The target is a bacterial peptidase S9 prolyl oligopeptidase catalytic domain-containing protein.

Target sequence: MPCIAVESFRWAVENNSWQSRIGTVQTAFDDAAKDSGIAQPGADFVHTFYARVAPGLDRQFDGPSMVPLIAPRPLLAINGEIDPRTPLPGLQLCADATRAAYQAAGANDKFVLRIQPATGHKVLPESLTMAREWFVRWLKP

Starting binder sequence: STPEEIDKFFEALFDAAENGEVNDKEIAERILKLLEKLHKKGELSIVDGAFIAYVASSFDLGPYTLIIYDKVEELLN

A model of the two together, with the target as the first chain:
Amino acid sequence: MPCIAVESFRWAVENNSWQSRIGTVQTAFDDAAKDSGIAQPGADFVHTFYARVAPGLDRQFDGPSMVPLIAPRPLLAINGEIDPRTPLPGLQLCADATRAAYQAAGANDKFVLRIQPATGHKVLPESLTMAREWFVRWLKP
Amino acid sequence: STPEEIDKFFEALFDAAENGEVNDKEIAERILKLLEKLHKKGELSIVDGAFIAYVASSFDLGPYTLIIYDKVEELLN
């Protein structure tokens, strides 16, 4: 079961905060830029790249559109406050839309977001404990 | 205990990743070895398998994440 990213790809591109997320597919991105003759890719090329490899990712398939559709299934999201891959404003846009959907479904206790203070791209020990308790709660009969 | 072993494993792995000491392939390989180790010992519960898969996804390992998911399903079935 893949973990769904609580983030906004659109926000990140529009606010020059896409570089760390693109870093997770850097080779493919660099190859695409070279094939397109672009030496210094910017936000316009990032949009082109996403449109090519994941059409709609920054629109109807962006986090704020997709993550709310998980409701009412149990969802735990753990993010670092300063993780450059998930800039906080885009994370919050996604979280707000998701919370609204869980509220509308009467399932407020099934969506939990843990934003780890002053933490980058890692999961702290206390968040590991939280995740284990989450799975014990929802997976054991 | 098994939960303590898993938690210490991930704490060390996140630190190594943060320090640039391992790449995505090496991260995935270490997680796969943990799964095999626990399975051989008869200590890989459904809850622990799900937990390991969940935490593995937070590393952003691209295609390696799917390999880890497949391994968890294999070992629990």
């Amino acid at each position: 079961m893949p973990c769904i990213a609580v983030e906004s790809f659109r926000w990140a591109v529009e606010n020059n905060s896409w570089q760390s997320r693109i870093g997770t597919v850097q080779t493919a991105f660099d190859d695409a830029a070279k094939d397109s003759g672009i030496a210094q890719p910017g936000a316009d090329f990032v949009h082109t790249f996403y449109a090519r490899v994941a059409p709609g990712l920054d629109r109807q398939f962006d986090g704020p559109s997709m993550v709310p559709l998980i409701a009412p299934r149990p969802l735990l999201a753990i993010n670092g406050e300063i993780d450059p891959r998930t800039p906080l404003p885009g994370l919050q846009l996604c979280a707000d839309a998701t919370r609204a959907a869980y509220q509308a479904a009467g399932a407020n206790d099934k969506f939990v977001l843990r934003i780890q203070p002053a933490t980058g791209h890692k999961v702290l020990p206390e968040s590991l404990t939280m995740a284990r308790e989450w799975f014990v709660r929802w997976l054991k009969p | 205990s098994t939960p303590e072993e898993i938690d210490k494993f991930f704490e060390a792995l996140f630190d190594a990743a943060e320090n640039g000491e391992v790449n995505d392939k090496e991260i995935a390989e270490r997680i796969l070895k943990l799964l095999e180790k626990l399975h051989k010992k008869g200590e890989l519960s459904i809850v622990d398998g799900a937990f390991i898969a969940y935490v593995a996804s937070s590393f952003d390992l691209g295609p390696y994440t799917l390999i880890i998911y497949d391994k968890v399903e294999e070992l629990l079935n």

All structures and binding effects here are computed rather than measured, and may be mistaken.

## Candidate 1: A17E

The starting binder is the first template. A17E replaces an alanine in its helix 1 that has no steady target contact. For this binder, the mutation is predicted to be binding-neutral, and it is not kept. Glu17 only grazes the target's Arg85 and His121, so its negative charge apparently finds no firm partner.

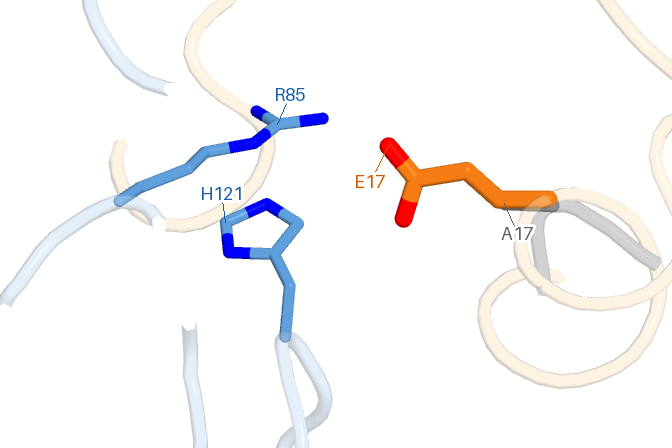
A17E near target Arg85 and His121, with the old side chain gray, the new one orange and target residues blue. Throughout, dashed lines are the polar contacts of just the one model drawn; the text follows the consensus of the predictions, so the two can differ.

## Candidate 2: I6V+E11D+E18D

Three side chains in helix 1 are shortened. Ile6 grazes the target's Arg132, Glu11 rests against its Pro125, and Glu18 forms a salt bridge with its Lys122. The predicted effect is a looser hold on the target, so the template stands.

Val6 remains marginal, Asp11 scarcely reaches Pro125, and Asp18 loses the bridge. The binder's Asp60 also stops packing against target Arg85 and His121. Aspartate keeps the charge but probably lacks the reach, although the mutations are not tested separately.

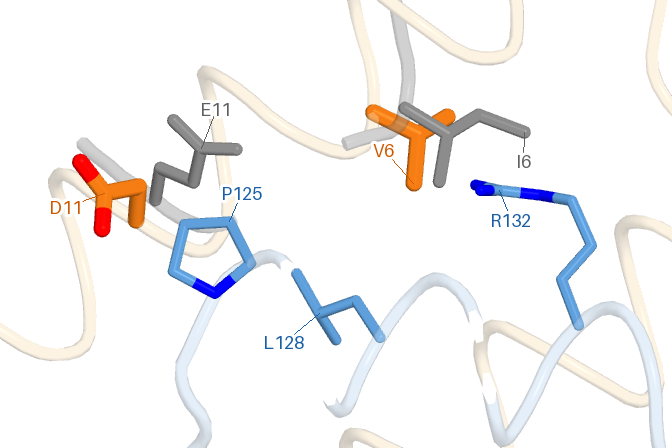
E11D and I6V with target Pro125, Leu128 and Arg132.

## Candidate 3: A28M

Ala28, in binder helix 2, has no lasting contact with the target. With A28M in place, the binder is predicted to match the template, which is retained. Met28 makes no steady contact either, probably because the position lies too far from the interface.

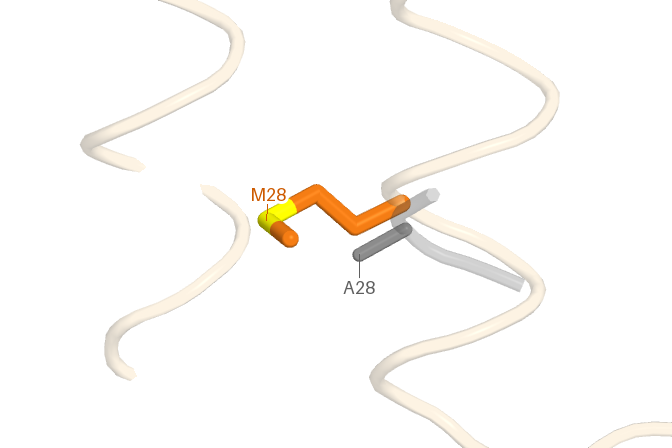
A28M, with no target residue close enough to be drawn.

## Candidate 4: I6V+E11R+S57T

In the template, Ile6 lightly touches target Arg132, Glu11 lies against target Pro125, and Ser57 in helix 3 meets target Cys3. Together, the mutations are predicted to hinder binding and are dropped.

Val6 and Arg11 preserve the old contacts, while Thr57 only brushes Cys3, and the backbone hydrogen bond between binder Phe59 and target His121 disappears. A positive charge at position 11 may be unwelcome near the target's basic residues, but no single cause is isolated.

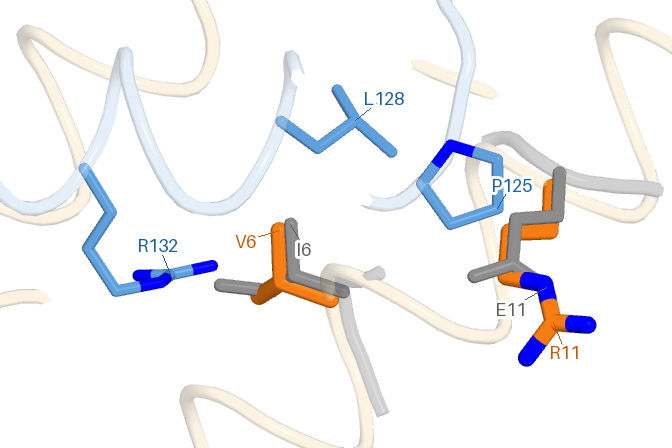
E11R and I6V beside target Pro125, Leu128 and Arg132.

## Candidate 5: P3E

Pro3, at the start of binder helix 1, sits against the target's Arg132 and shares a backbone hydrogen bond with it. The modelled hold becomes far looser with P3E, and proline stays.

The complex cannot be placed with confidence, so there are no contacts to explain the result. Glutamate might seem a natural partner for arginine, but the rigid proline ring may matter more by shaping the start of the helix.

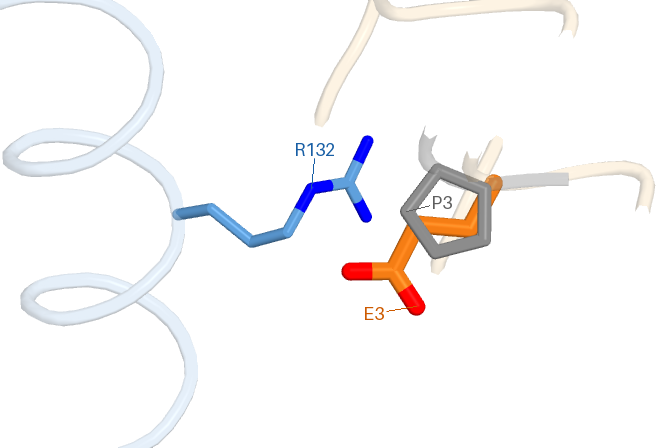
P3E next to target Arg132.

## Candidate 6: Y54F+S57G+Y69F

Tyr54 in binder helix 3 nestles among target Leu76, Ile78, Ala131 and Phe135 and hydrogen-bonds to the Leu76 backbone. Ser57 contacts target Cys3, and Tyr69 in helix 4 contacts target Met1. With these mutations, the binder is expected to perform about as well as the template, which is unchanged.

Phe54 loses the hydrogen bond but keeps the hydrophobic contacts. Gly57 leaves Cys3, Phe69 picks it up, and binder Ser58 loses its backbone hydrogen bond to target His121. The ring at position 54 seems to matter more than its hydroxyl.

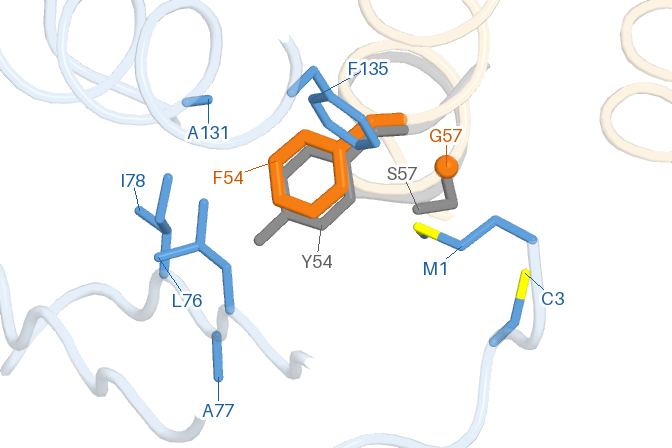
Y54F and S57G with target Cys3, Leu76, Ile78, Ala131 and Phe135.

## Candidate 7: F51K+Y69H

Phe51 in binder helix 3 covers the target's Leu128, Ala131 and Arg132, while Tyr69 touches its Met1. The pair is predicted to hinder binding severely and is discarded.

No reliable binding arrangement emerges. Lysine would put a positive charge on a hydrophobic patch beside Arg132, a plausible cause, though a contribution from His69 cannot be excluded.

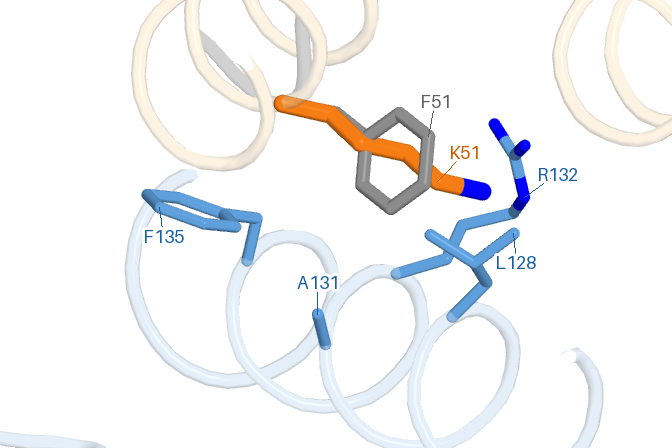
F51K, laid onto the earlier design's pose, with target Leu128, Ala131, Arg132 and Phe135.

## Candidate 8: E11Q+F51L

Binder Glu11 leans on target Pro125, and Phe51 spans target Leu128, Ala131 and Arg132. The predicted hold is tighter with E11Q+F51L, and this candidate becomes the template.

Gln11 keeps Pro125 and adds a hydrogen bond to the backbone of target Val123. Leu51 retains Ala131 and Arg132, while binder Asp7 takes up Leu128. Binder Val47 and Asp60 gain contacts with target Val136 and Thr24, respectively. The backbone hydrogen bonds of binder Pro3 and Phe59 are lost, as is the packing of Asp60 against target Arg85.

Glutamine can donate a hydrogen bond where glutamate cannot, and the smaller leucine may let the helices settle differently. Either mutation, or both, could be responsible.

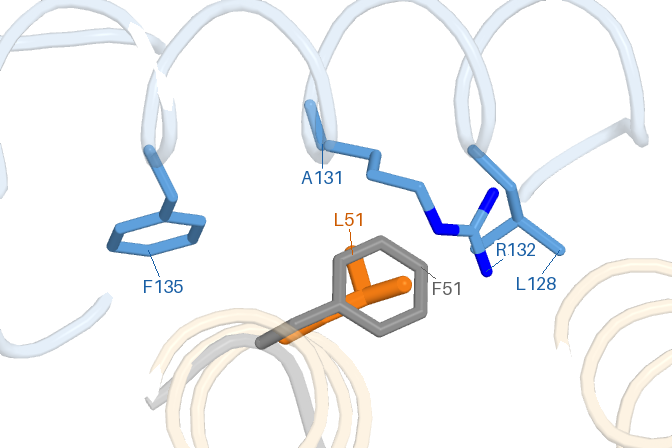
F51L against target Leu128, Ala131, Arg132 and Phe135.

## Candidate 9: A17E

A17E is tried on the new template, where Ala17 still has no steady target contact. With it in place, the binder is predicted to outperform the template, and the mutation is carried forward.

Glu17 now forms a salt bridge with the target's Arg85, which it only skimmed in candidate 1. The intervening mutations probably adjust the interface enough to bring the charges together, so a mutation's value can depend on its background.

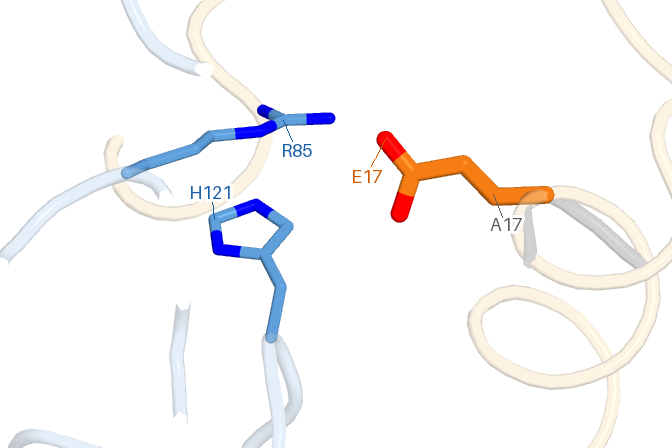
A17E with target Arg85 and His121.

## Candidate 10: I46K

Ile46 in binder helix 3 makes only glancing contact with target Leu139. For this binder, I46K is computed to be binding-neutral and is not adopted. Lys46 hydrogen-bonds to the backbone of target Lys140, but a bond at the edge of the interface probably gains little over bonding to water.

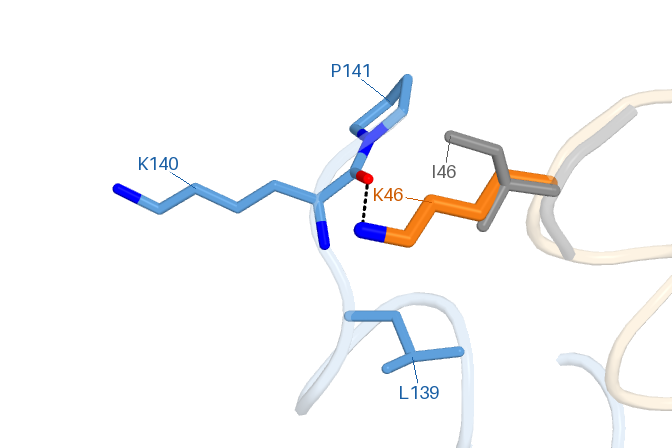
I46K near target Leu139, Lys140 and Pro141.

## Candidate 11: V55L

Val55 in binder helix 3 rests on the target's Leu128. V55L is predicted to loosen the hold greatly, so valine remains.

Leu55 reaches target Val123 as well as Leu128. However, the neighboring binder Tyr54 loses its packing against target Pro2, Leu76 and Ala131, while gaining a hydrogen bond to the Ile78 backbone. The larger side chain likely crowds the site and unseats the tyrosine.

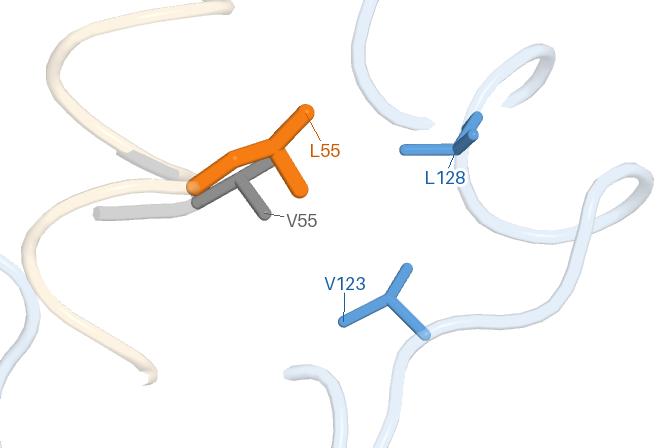
V55L with target Val123 and Leu128.

## Candidate 12: A50F+Y69F

Ala50 in binder helix 3 contacts target Phe135, and Tyr69 now has no steady partner. With A50F+Y69F, the binder is predicted to match the template, and neither mutation is kept.

Phe50 extends to target Leu139 alongside Phe135, Phe69 stays clear of the target, and binder Tyr54 loses target Pro2. There appears to be room for a ring at position 50, but little reward.

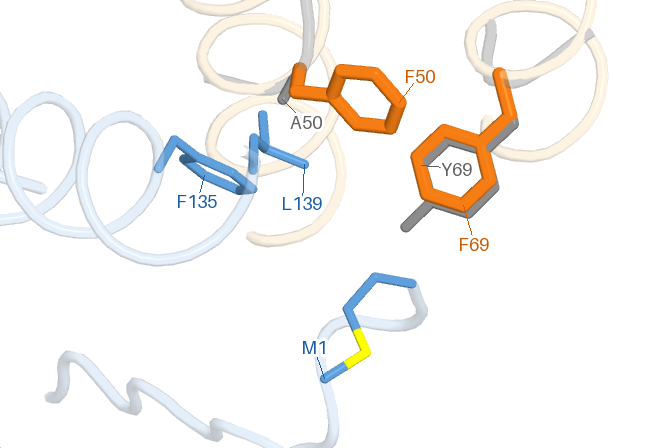
A50F and Y69F with target Met1, Phe135 and Leu139.

## Candidate 13: Q11F

Binder Gln11 hydrogen-bonds to the backbone of target Val123 and lies against Pro125. Q11F is predicted to hinder binding and is set aside.

Phe11 cannot make the hydrogen bond and hardly meets Pro125. The binder shifts on the target, and its Tyr54 loses contact with target Leu76 and Ala131. A bulky, rigid ring probably fits poorly against this target loop.

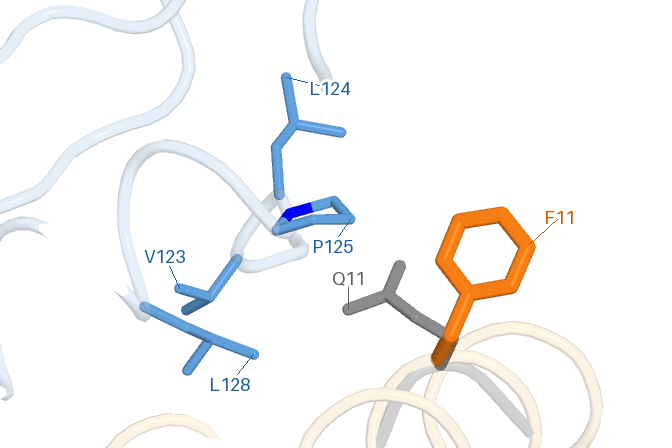
Q11F beside target Val123, Leu124, Pro125 and Leu128.

## Candidate 14: D48S+A50G

In binder helix 3, Asp48 forms a salt bridge with target Arg132, and Ala50 sits against target Phe135. The computed hold is looser with these mutations, so the template is kept.

Ser48 has no steady contact and Gly50 only grazes Phe135, although binder Ile46 moves against target Leu139. The lost charge pair and the lost methyl group may both contribute, and glycine also tends to destabilize helices.

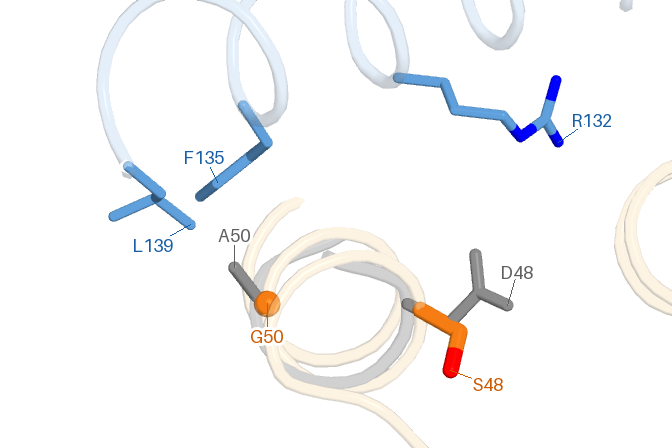
A50G and D48S with target Arg132, Phe135 and Leu139.

## Candidate 15: V47Y+Y54M+Y69W

Val47 in binder helix 3 touches target Val136, and Tyr69 has no steady contact. Tyr54 lies among target Pro2, Cys3, Leu76, Ile78, Ala131 and Phe135, hydrogen-bonded to the Leu76 backbone. With all three mutations, the binder is predicted to fall far below the template, and they are discarded.

Met54 retains only Phe135, and binder Asp48 loses its bridge to target Arg132. Tyr47 spreads over target Phe135, Val136 and Leu139, and Trp69 reaches target Met1. Binder Leu51 gains Phe135, and Pro3 regains its backbone bond to Arg132. These additions apparently cannot offset the losses, of which the ring at position 54 is a likely but unisolated cause.

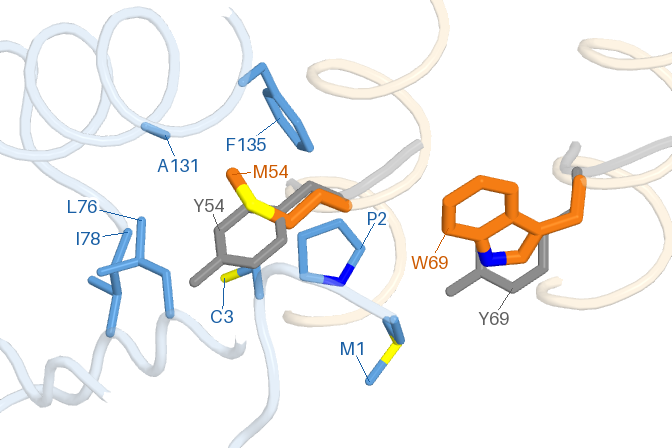
Y54M and Y69W with target Met1, Pro2, Cys3, Leu76, Ile78, Ala131 and Phe135.

## Candidate 16: P3G+I6L+Y54F

Binder Pro3 and Ile6 both skim target Arg132, while Tyr54 occupies its hydrophobic site and bonds to the target's Leu76 backbone. The combination is expected to hinder binding and is not kept.

Gly3 and Leu6 remain marginal. Phe54 keeps target Leu76, Ile78, Ala131 and Phe135 but loses Pro2, Cys3 and the hydrogen bond. Binder Asp7 and Asp60 leave target Leu128 and Thr24, respectively. Since Y54F is tolerated within candidate 6, the helix 1 mutations may be at fault, though the template differs.

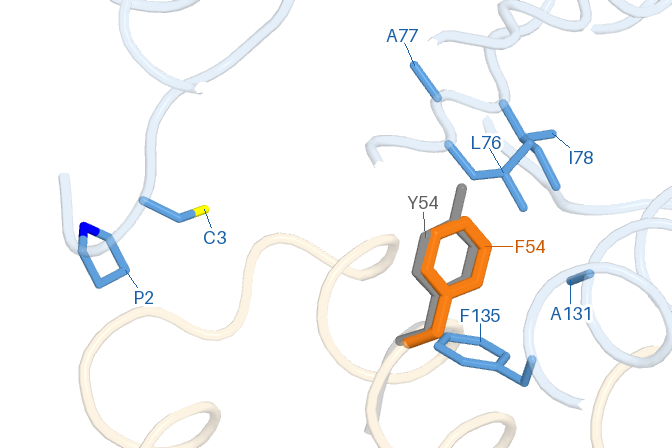
Y54F among target Pro2, Cys3, Leu76, Ile78, Ala131 and Phe135.

## Candidate 17: Q11T+I46K+Y69K

Binder Gln11 contacts target Pro125 and bonds to the Val123 backbone, Ile46 grazes target Leu139, and Tyr69 has no steady partner. The predicted hold is tighter with these mutations, and all three enter the template.

Thr11 gives up the hydrogen bond and only brushes Pro125. Lys46 lightly touches target Leu139, Lys140 and Pro141, and Lys69 just reaches target Met1. These contacts do not explain the gain. I46K alone is neutral in candidate 10, which points to the other mutations or to the combination.

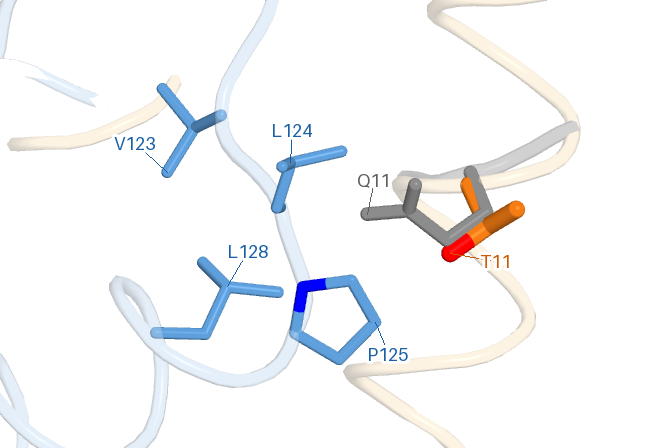
Q11T with target Val123, Leu124, Pro125 and Leu128.

## Candidate 18: D7N

Asp7 in binder helix 1 forms a salt bridge with target Arg132 in the starting design, but now rests against target Leu128 instead. With D7N in place, the binder is predicted to match the template, so aspartate stays. Asn7 keeps the Leu128 contact, suggesting that shape now matters more here than charge.

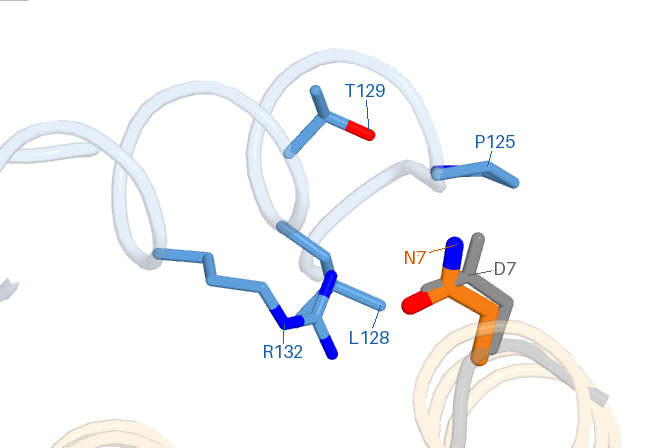
D7N near target Pro125, Leu128, Thr129 and Arg132.

## Final design and target preferences

Candidate 17 is the best design overall. It carries E11T+A17E+I46K+F51L+Y69K relative to the start and is predicted to bind far better, with a confidently modelled interface.

Final binder sequence: STPEEIDKFFTALFDAEENGEVNDKEIAERILKLLEKLHKKGELSKVDGALIAYVASSFDLGPYTLIIKDKVEELLN

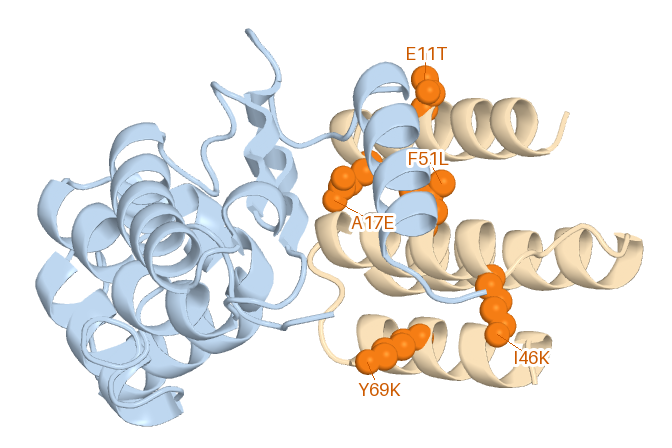
The final complex, with the target pale blue, the binder pale orange and side chains that differ from the start as orange spheres.

The predictions favor a hydrophobic core on binder helix 3. Position 54 suits an aromatic ring, preferably tyrosine, against target Leu76, Ile78, Ala131 and Phe135. Position 51 suits leucine against target Ala131 and Arg132, and position 55 a compact valine against Val123 and Leu128. Binder Val47, Ala50 and the unvaried Phe14 extend this packing.

Around the core, the predictions favor acidic binder side chains long enough to reach the target's basic ones. Asp15 and Glu18 pair with target Lys122, Glu17 with Arg85, Asp48 with Arg132, and Asp60 with Arg21 and Arg85. Proline is favored at binder position 3, and neutral polar glutamine or threonine at position 11.

The models argue against replacing Pro3, enlarging Val55 or placing phenylalanine at position 11. On the less certain evidence of combined mutations, they also disfavor a positive charge at 51, loss of the ring at 54, and shortening or removing the acids at 18 and 48. Extra contacts at the rim bring little predicted benefit, especially when the core is disturbed.